User: The target is a glutaredoxin from a Spirochaetota bacterium, possibly just one domain of it, and the binder is an antibody Fv.

Target: MEQSTFDINEITYYKSKICPKCIPASRFLKKLKEDYPGVKVNEVEILFHMKVVKEAGIHSIPVIEAAGKRFYKAPTREEFLPLIGIKA

Starting binder: VH: QVQLQESGPGLVKPSETLSLTCTVSGYSISGDVSWGWIRQPPGKGLEWIGSIYSGESTYYNPSLKTRVTISVDTSKNQFSLKLSSVTAADTAVYYCARGQLEEYDGEEVDTGAFGIWGQGTMVTVSS VL: QSALTQPPSASGSPGQSVTISCTGTSSYLFGLNFVSWYQQHPGKAPKLMIYEVSNRPSGVPDRFSGSKSGNTASLTVSGLQAEDEADYYCSSPVSGGNWVFGGGTKLTVL

Structure prediction before any mutation:
Amino acid sequence: MEQSTFDINEITYYKSKICPKCIPASRFLKKLKEDYPGVKVNEVEILFHMKVVKEAGIHSIPVIEAAGKRFYKAPTREEFLPLIGIKA
Amino acid sequence: QVQLQESGPGLVKPSETLSLTCTVSGYSISGDVSWGWIRQPPGKGLEWIGSIYSGESTYYNPSLKTRVTISVDTSKNQFSLKLSSVTAADTAVYYCARGQLEEYDGEEVDTGAFGIWGQGTMVTVSS
Amino acid sequence: QSALTQPPSASGSPGQSVTISCTGTSSYLFGLNFVSWYQQHPGKAPKLMIYEVSNRPSGVPDRFSGSKSGNTASLTVSGLQAEDEADYYCSSPVSGGNWVFGGGTKLTVL
Repeated sequence: MEQSTFDINEITYYKSKICPKCIPASRFLKKLKEDYPGVKVNEVEILFHMKVVKEAGIHSIPVIEAAGKRFYKAPTREEFLPLIGIKA
Repeated sequence: QVQLQESGPGLVKPSETLSLTCTVSGYSISGDVSWGWIRQPPGKGLEWIGSIYSGESTYYNPSLKTRVTISVDTSKNQFSLKLSSVTAADTAVYYCARGQLEEYDGEEVDTGAFGIWGQGTMVTVSS
Repeated sequence: QSALTQPPSASGSPGQSVTISCTGTSSYLFGLNFVSWYQQHPGKAPKLMIYEVSNRPSGVPDRFSGSKSGNTASLTVSGLQAEDEADYYCSSPVSGGNWVFGGGTKLTVL
């Protein structure tokens, strides 16, 4: 029943394959996509795209970004879902 | 236990191709982990040559990229280094290495650091 | 010519602490979050001592510690022992999935 409008599905996820701290963030986003199929996550592998990392001002990973807000670890659903326009 | 062993000719003539093989025991070369080659000229520091990341392309030191190839033979549980057009500057001890795996939040993750090393093999380029 | 600058040498007496620096240009500010440190005794392969700035692999004593401030990473060896006499290298990823090693530091125990 959940349908997004505007940029509801714009999530950018800065991570790396060699990033142990990224595991909880990756799990959060995987579960989110399973529960809300209209959500899209733009993943950026920072090791192979460090030019983009510098342009985006990324100083550490993981970073989950939505609606101009950045999370440096897996957020709670309570704090995250409103940012992307989803109500439980 | 995981062991890595370099093998190949210890002497290579200038302009020829240096060819080394790393034999992996106690772990699958197809595992979700990185594999790398590092060299050290006598009396000098370590120089990264290149790495294979599981499920990804191979990456090479830009100063060597036009001359280097790293490949995998899964049937023999080995990965290899070829460095073409060698000169005396390529004389070094050559190491193969595997990425360090650490447990994080219940999962085993490649940290990218080189956690397991072969003993090294000296390759001399001499005319 | 290494993009990561280490002092060529460092020294301390048994029981003291020694800190070895590893400094890159501003282009390493992000990459040094993944800095690793290696110990190498003469004739031996390097051994990983620290990964991801400050984490010790199993089997590395806690007298080895790491830190980072800006584009400088540091390895501190406390309670210095004779067997700590070795060469020490830092390493960092750079753009394109590549790695760079520092030039190395020879640690002497007096």

Where do they meet?

Model: The site spans target Lys17 to Arg27 and Ile46 to Ile61, mixing loops and helices. The heavy chain mainly faces the first stretch and the light chain the second. Numbering is sequential along each chain, with no antibody scheme. All structures and outcomes here are computed, not measured.

User: Is the variant with phenylalanine in place of light-chain Leu32 predicted to bind worse than the starting design?

Model: No, better, and it becomes the running best. Leucine at this CDR-L1 position makes no steady contact, whereas phenylalanine packs against target Ile46, Val53, Ile58, His59, Ser60 and Ile61. Its broad ring probably suits this largely hydrophobic patch. Other contacts shift too: light-chain Phe34 reaches target Ile18, and heavy-chain Asp32 loses its salt bridge to target Lys17.

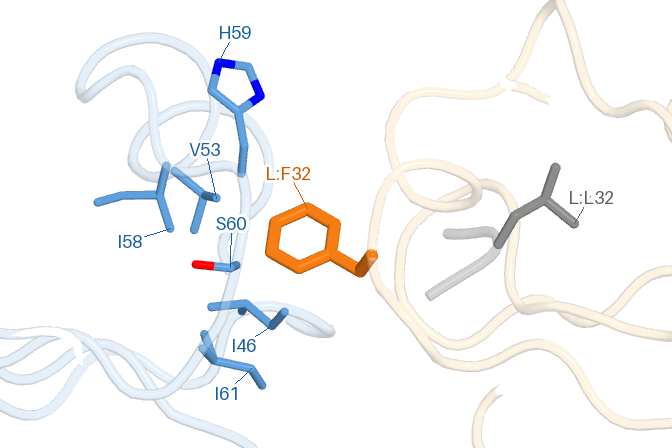
Phenylalanine (orange) in place of light-chain Leu32 (gray, overlaid on the new pose), with target Ile46, Val53 and Ile58 to Ile61 (blue). These views use one predicted model apiece and draw its polar contacts as dashes; only those that persist from model to model count as bonds in the text.

User: Is methionine in place of light-chain Phe34 predicted to improve on the running best?

Model: No, they are roughly equal, so phenylalanine stays. In CDR-L1 it rests against target Ile18 and Ile46, while methionine keeps only Ile18. A flexible hydrophobic side chain seems an adequate substitute for the ring.

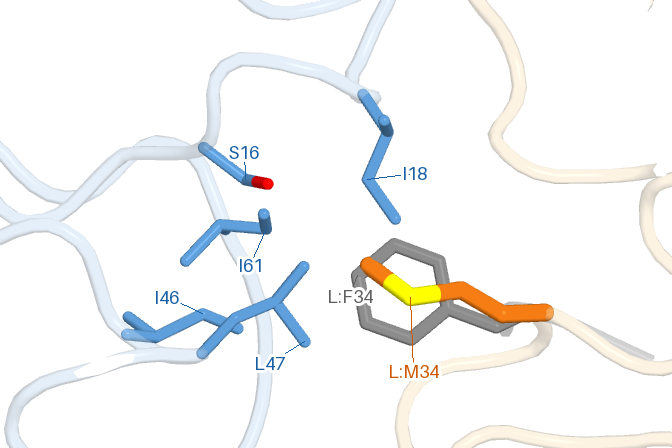
Methionine in place of light-chain Phe34, near target Ile18, Ile46 and Leu47.

User: Is glutamine in place of heavy-chain Asp105 harmful or helpful?

Model: Neither, by prediction, and it is not kept. This CDR-H3 aspartate packs against target Arg27, forming a salt bridge and a backbone hydrogen bond. Glutamine retains only the hydrogen bond, which suggests the charge pair adds little.

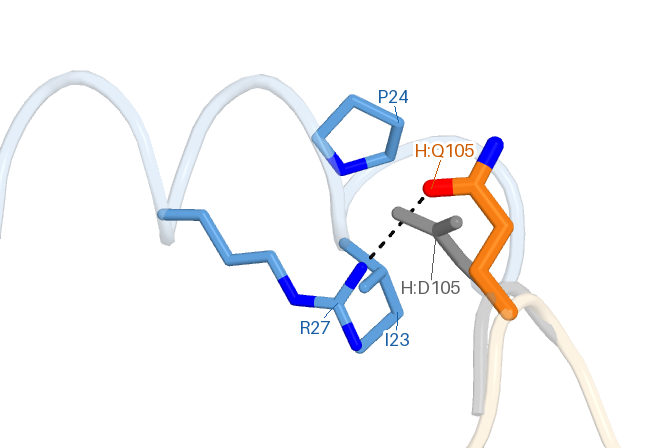
Glutamine in place of heavy-chain Asp105, near target Ile23, Pro24 and Arg27.

User: Which is expected to bind more tightly, the running best or the variant with glutamate in place of light-chain Pro93?

Model: The running best, by a wide predicted margin. The CDR-L3 proline lies against target Leu47, and with glutamate no reliable pose emerges. A charge beside a hydrophobic residue may be costly, or the loop may need proline's rigidity.

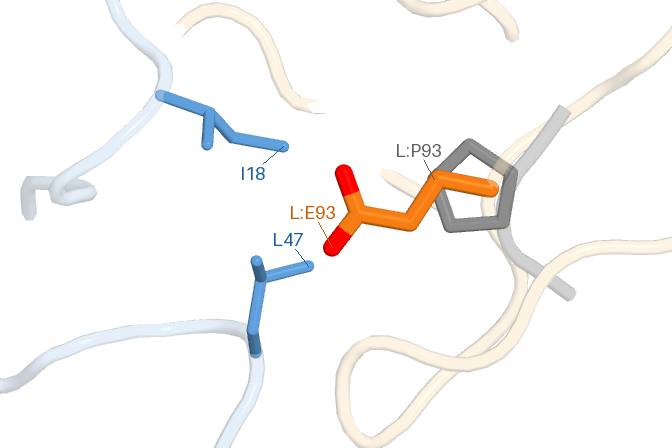
Glutamate in place of light-chain Pro93, overlaid on the earlier pose with target Ile18 and Leu47.

User: Rate phenylalanine in place of heavy-chain Asp110.

Model: Harmful, the predictions say, so it is dropped. The CDR-H3 aspartate contacts target Ile18, and phenylalanine touches both Ile18 and Lys17. The extra contact does not explain the decline, though a bulky ring may sit awkwardly here.

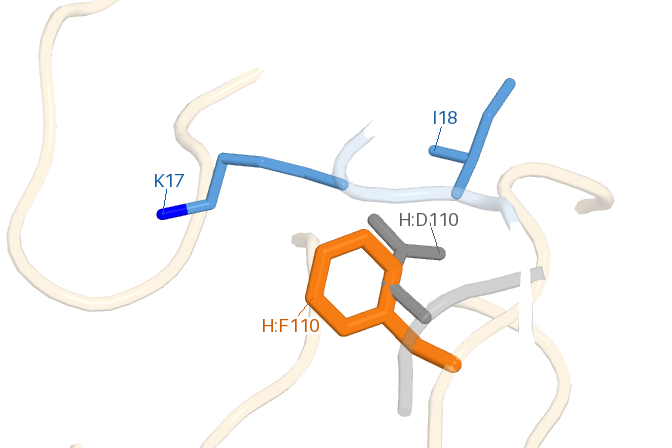
Phenylalanine in place of heavy-chain Asp110, beside target Lys17 and Ile18.

User: Is glycine in place of light-chain Phe34 a gain or a loss?

Model: A large predicted loss, and it is discarded. Glycine removes the side chain that meets target Ile18 and Ile46, and the complex can no longer be placed with confidence. Since methionine is tolerated, the position probably needs hydrophobic bulk, aromatic or not.

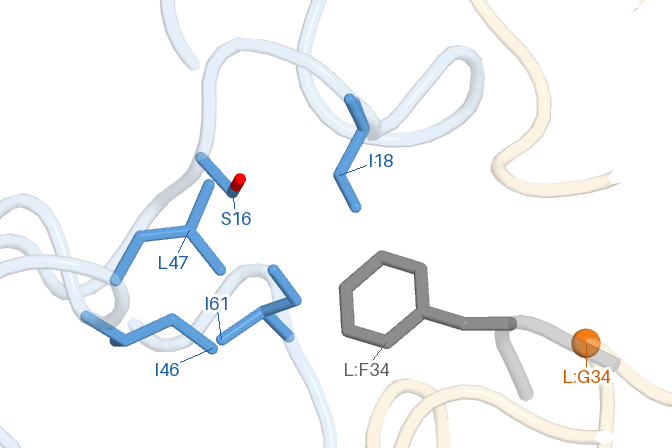
Glycine in place of light-chain Phe34, near target Ile18, Ile46 and Leu47.

User: Is the variant with glutamine in place of heavy-chain Asp110 worse than the running best?

Model: No, it is predicted to bind better and becomes the running best. Both residues pack against target Ile18, so the contacts leave the gain unexplained. A neutral, flexible, polar side chain may suit this setting better than either an acid or a ring.

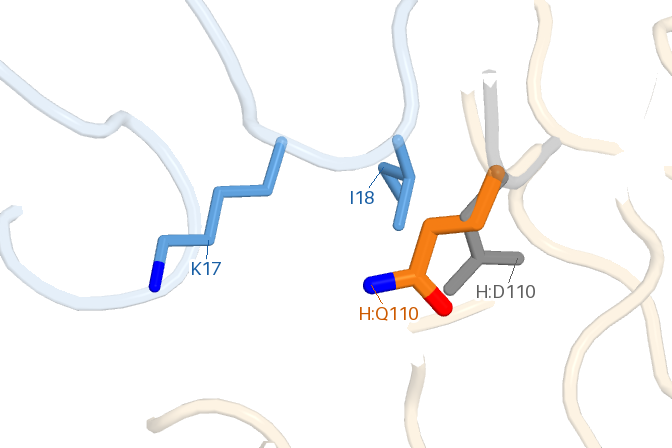
Glutamine in place of heavy-chain Asp110, beside target Lys17 and Ile18.

User: Is glycine in place of light-chain Phe32 predicted to be an improvement?

Model: No, a long step backward, so phenylalanine remains. Here the ring covers target Ile46, Ile58, His59 and Ser60, and without it there is no dependable pose. It likely anchors this side of the interface.

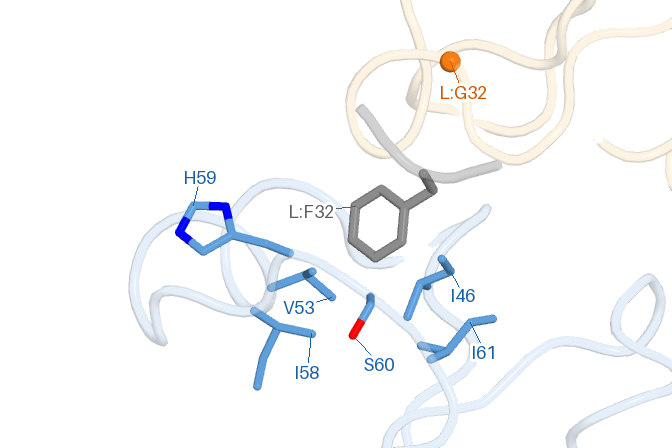
Glycine in place of light-chain Phe32, overlaid on the earlier pose with target Ile46, Val53 and Ile58 to Ile61.

User: Is aspartate in place of heavy-chain Tyr53 harmful or helpful?

Model: Helpful, by prediction, and this variant is the new running best. The CDR-H2 tyrosine has no steady contact at this stage, whereas aspartate forms a salt bridge with target Lys17. That charge pairing plausibly accounts for the gain. Meanwhile light-chain Pro93 shifts from target Leu47 to Ile18, and light-chain Trp99 loses touch with that isoleucine.

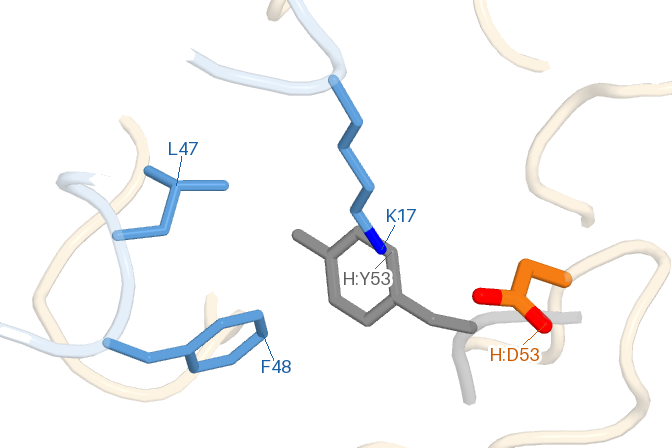
Aspartate in place of heavy-chain Tyr53, with target Lys17, Leu47 and Phe48.

User: Compare the running best with the variant carrying leucine in place of heavy-chain Thr111. Which binds more tightly?

Model: The running best is predicted to, so threonine stays. It only grazes target Ile18 and Pro20 from CDR-H3. Leucine packs against Pro20, but heavy-chain Glu102 loses its own contact there, and light-chain Pro93 returns from target Ile18 to Leu47. The replacement may disturb how the loop sits.

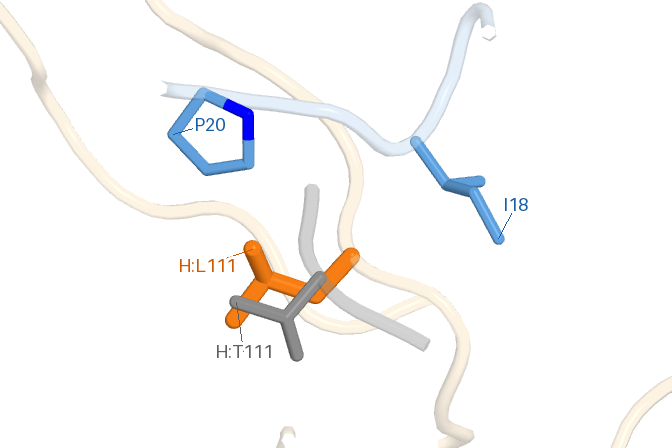
Leucine in place of heavy-chain Thr111, near target Ile18 and Pro20.

User: Rate phenylalanine in place of heavy-chain Tyr59.

Model: Most likely neutral for predicted binding, and it is not carried forward. Either ring in this CDR-H2 position packs against target Phe48, so tyrosine's hydroxyl appears dispensable.

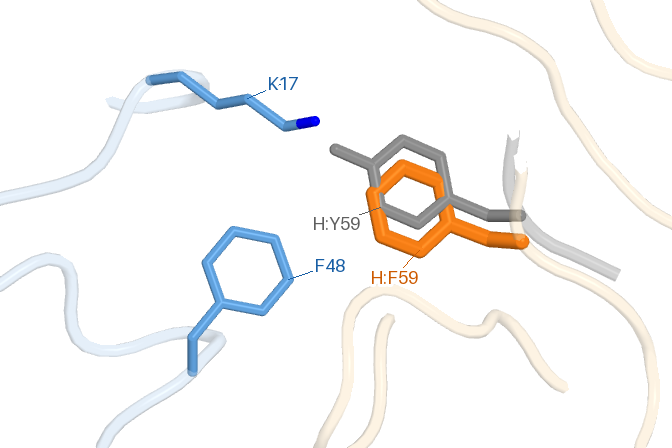
Phenylalanine in place of heavy-chain Tyr59, with target Lys17 and Phe48.

User: Is aspartate in place of heavy-chain Gln110 a gain or a loss?

Model: A predicted wash, so glutamine is retained. Glutamine packs against target Ile18, while aspartate only brushes Lys17 to Pro20. Elsewhere, heavy-chain Tyr59 gains a hydrogen bond to target Lys17, light-chain Trp99 regains Ile18, and light-chain Pro93 moves to Leu47. Glutamine's earlier advantage does not show with heavy-chain Asp53 present, so it may depend on context.

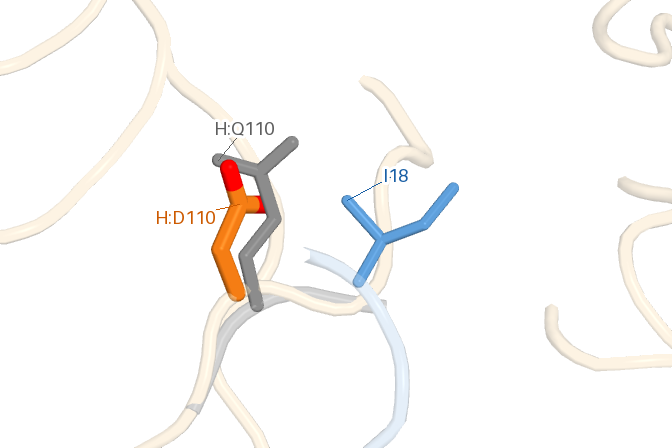
Aspartate in place of heavy-chain Gln110, near target Ile18.

User: Is the variant with leucine in place of light-chain Phe32 worse than the running best?

Model: Yes, far worse by prediction, and it is set aside. Leucine makes no lasting contact with the patch that phenylalanine covers. Light-chain Phe30 takes over target Ile46, Ile58 and His59, but light-chain Leu29 loses Ile46, Leu47 and Met50. Hydrophobicity alone seems insufficient.

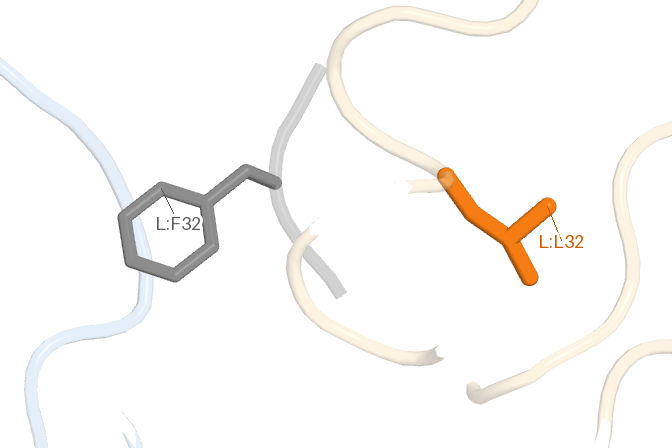
Leucine in place of light-chain Phe32, with the old binder overlaid on the new pose and no target residue close enough to draw.

User: Is tryptophan in place of light-chain Glu52 predicted to improve on the running best?

Model: No, it is a step backward, and glutamate stays. This CDR-L2 glutamate hardly reaches target Ile18 and Pro20. Tryptophan hydrogen-bonds to the Ile18 backbone and packs against Pro20. However, heavy-chain Glu102 loses target Pro20, and heavy-chain Tyr104 loses target Lys21 and Pro24. The large ring may gain its contacts at the expense of CDR-H3.

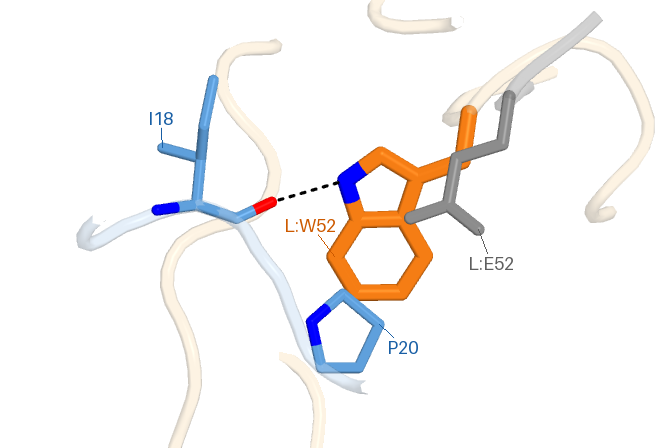
Tryptophan in place of light-chain Glu52, beside target Ile18 and Pro20.

User: Is tryptophan in place of light-chain Phe32 harmful or helpful?

Model: Very harmful in the predictions, so it is not adopted. Tryptophan covers much the same target patch, adding Met50 and Lys54 but losing His59. Light-chain Tyr28 loses target Val53 and its hydrogen bond to the Ile58 backbone, and heavy-chain Glu102 loses target Pro20. With glycine and leucine also faring badly, phenylalanine's particular size and shape probably matter.

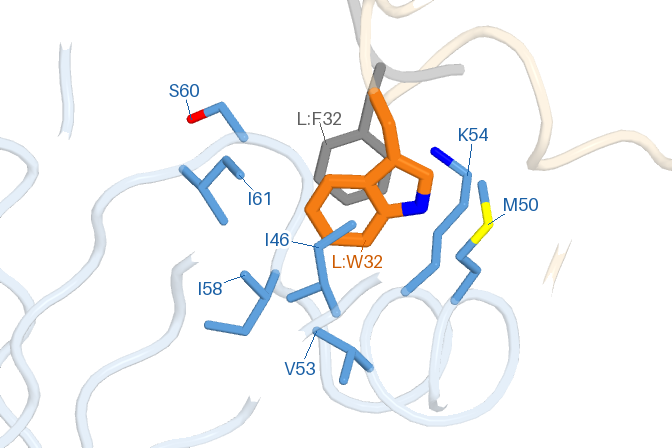
Tryptophan in place of light-chain Phe32, with target Ile46, Met50, Val53, Lys54, Ile58, Ser60 and Ile61.

User: Which is expected to bind more tightly, the running best or the variant with serine in place of heavy-chain Thr111?

Model: The running best, according to the predictions. Threonine skims target Ile18 and Pro20, and serine only Ile18. Heavy-chain Glu102 again loses target Pro20, heavy-chain Tyr104 loses Lys21, and light-chain contacts around Ile18 rearrange. As both a larger and a smaller residue do worse, threonine's branched shape may help position CDR-H3.

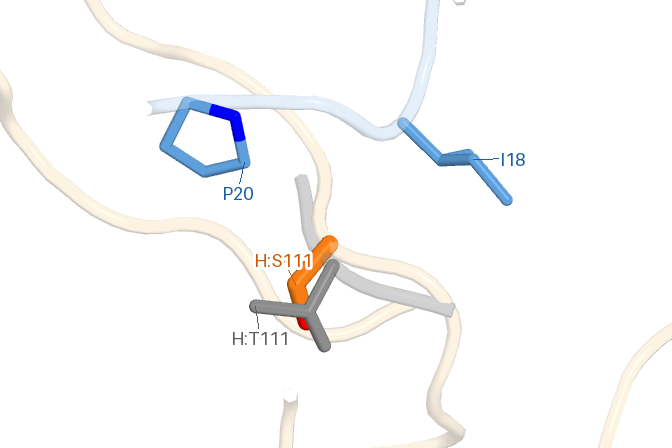
Serine in place of heavy-chain Thr111, near target Ile18 and Pro20.

User: Which design is best overall?

Model: The one combining light-chain Phe32 with heavy-chain Gln110 and Asp53. It is predicted to bind far better than the starting design, though its modelled interface is only moderately confident.

Final binder: VH: QVQLQESGPGLVKPSETLSLTCTVSGYSISGDVSWGWIRQPPGKGLEWIGSIDSGESTYYNPSLKTRVTISVDTSKNQFSLKLSSVTAADTAVYYCARGQLEEYDGEEVQTGAFGIWGQGTMVTVSS VL: QSALTQPPSASGSPGQSVTISCTGTSSYLFGFNFVSWYQQHPGKAPKLMIYEVSNRPSGVPDRFSGSKSGNTASLTVSGLQAEDEADYYCSSPVSGGNWVFGGGTKLTVL

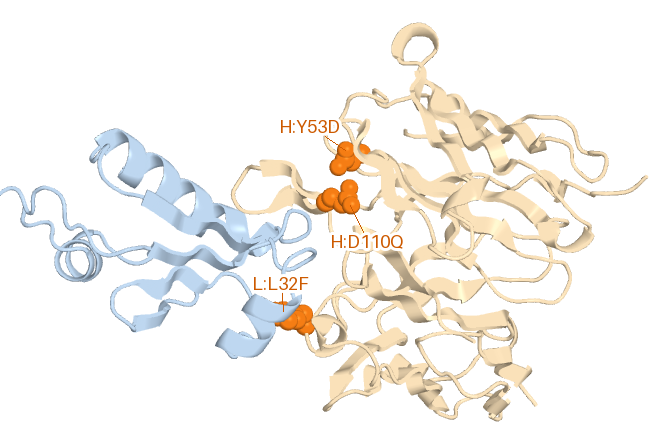
The whole final complex, with the target pale blue, the binder pale orange and the side chains that differ from the start as orange spheres.

User: What does this target want from a binder?

Model: Most clearly, the predictions favor phenylalanine at light-chain 32, against the target patch around Ile46, Val53 and Ile58 to Ile61. They also favor a sizeable hydrophobic residue at light-chain 34 and proline at light-chain 93, both near target Ile18. Light-chain Tyr28 and Leu29 add packing around target Met50, though neither is varied.

On the heavy chain, they favor aspartate at 53 facing target Lys17, and threonine at 111. Position 110 takes glutamine, or aspartate once heavy-chain Asp53 is present. Either tyrosine or phenylalanine serves at 59 against target Phe48, and the charge at 105 appears optional.

They disfavor glycine, leucine or tryptophan at light-chain 32, glycine at light-chain 34, glutamate at light-chain 93, and phenylalanine at heavy-chain 110. They also count against tryptophan at light-chain 52 and leucine or serine at heavy-chain 111, all of which cost CDR-H3 some of its packing around target Pro20. A new contact seems worth little if it unsettles those already there.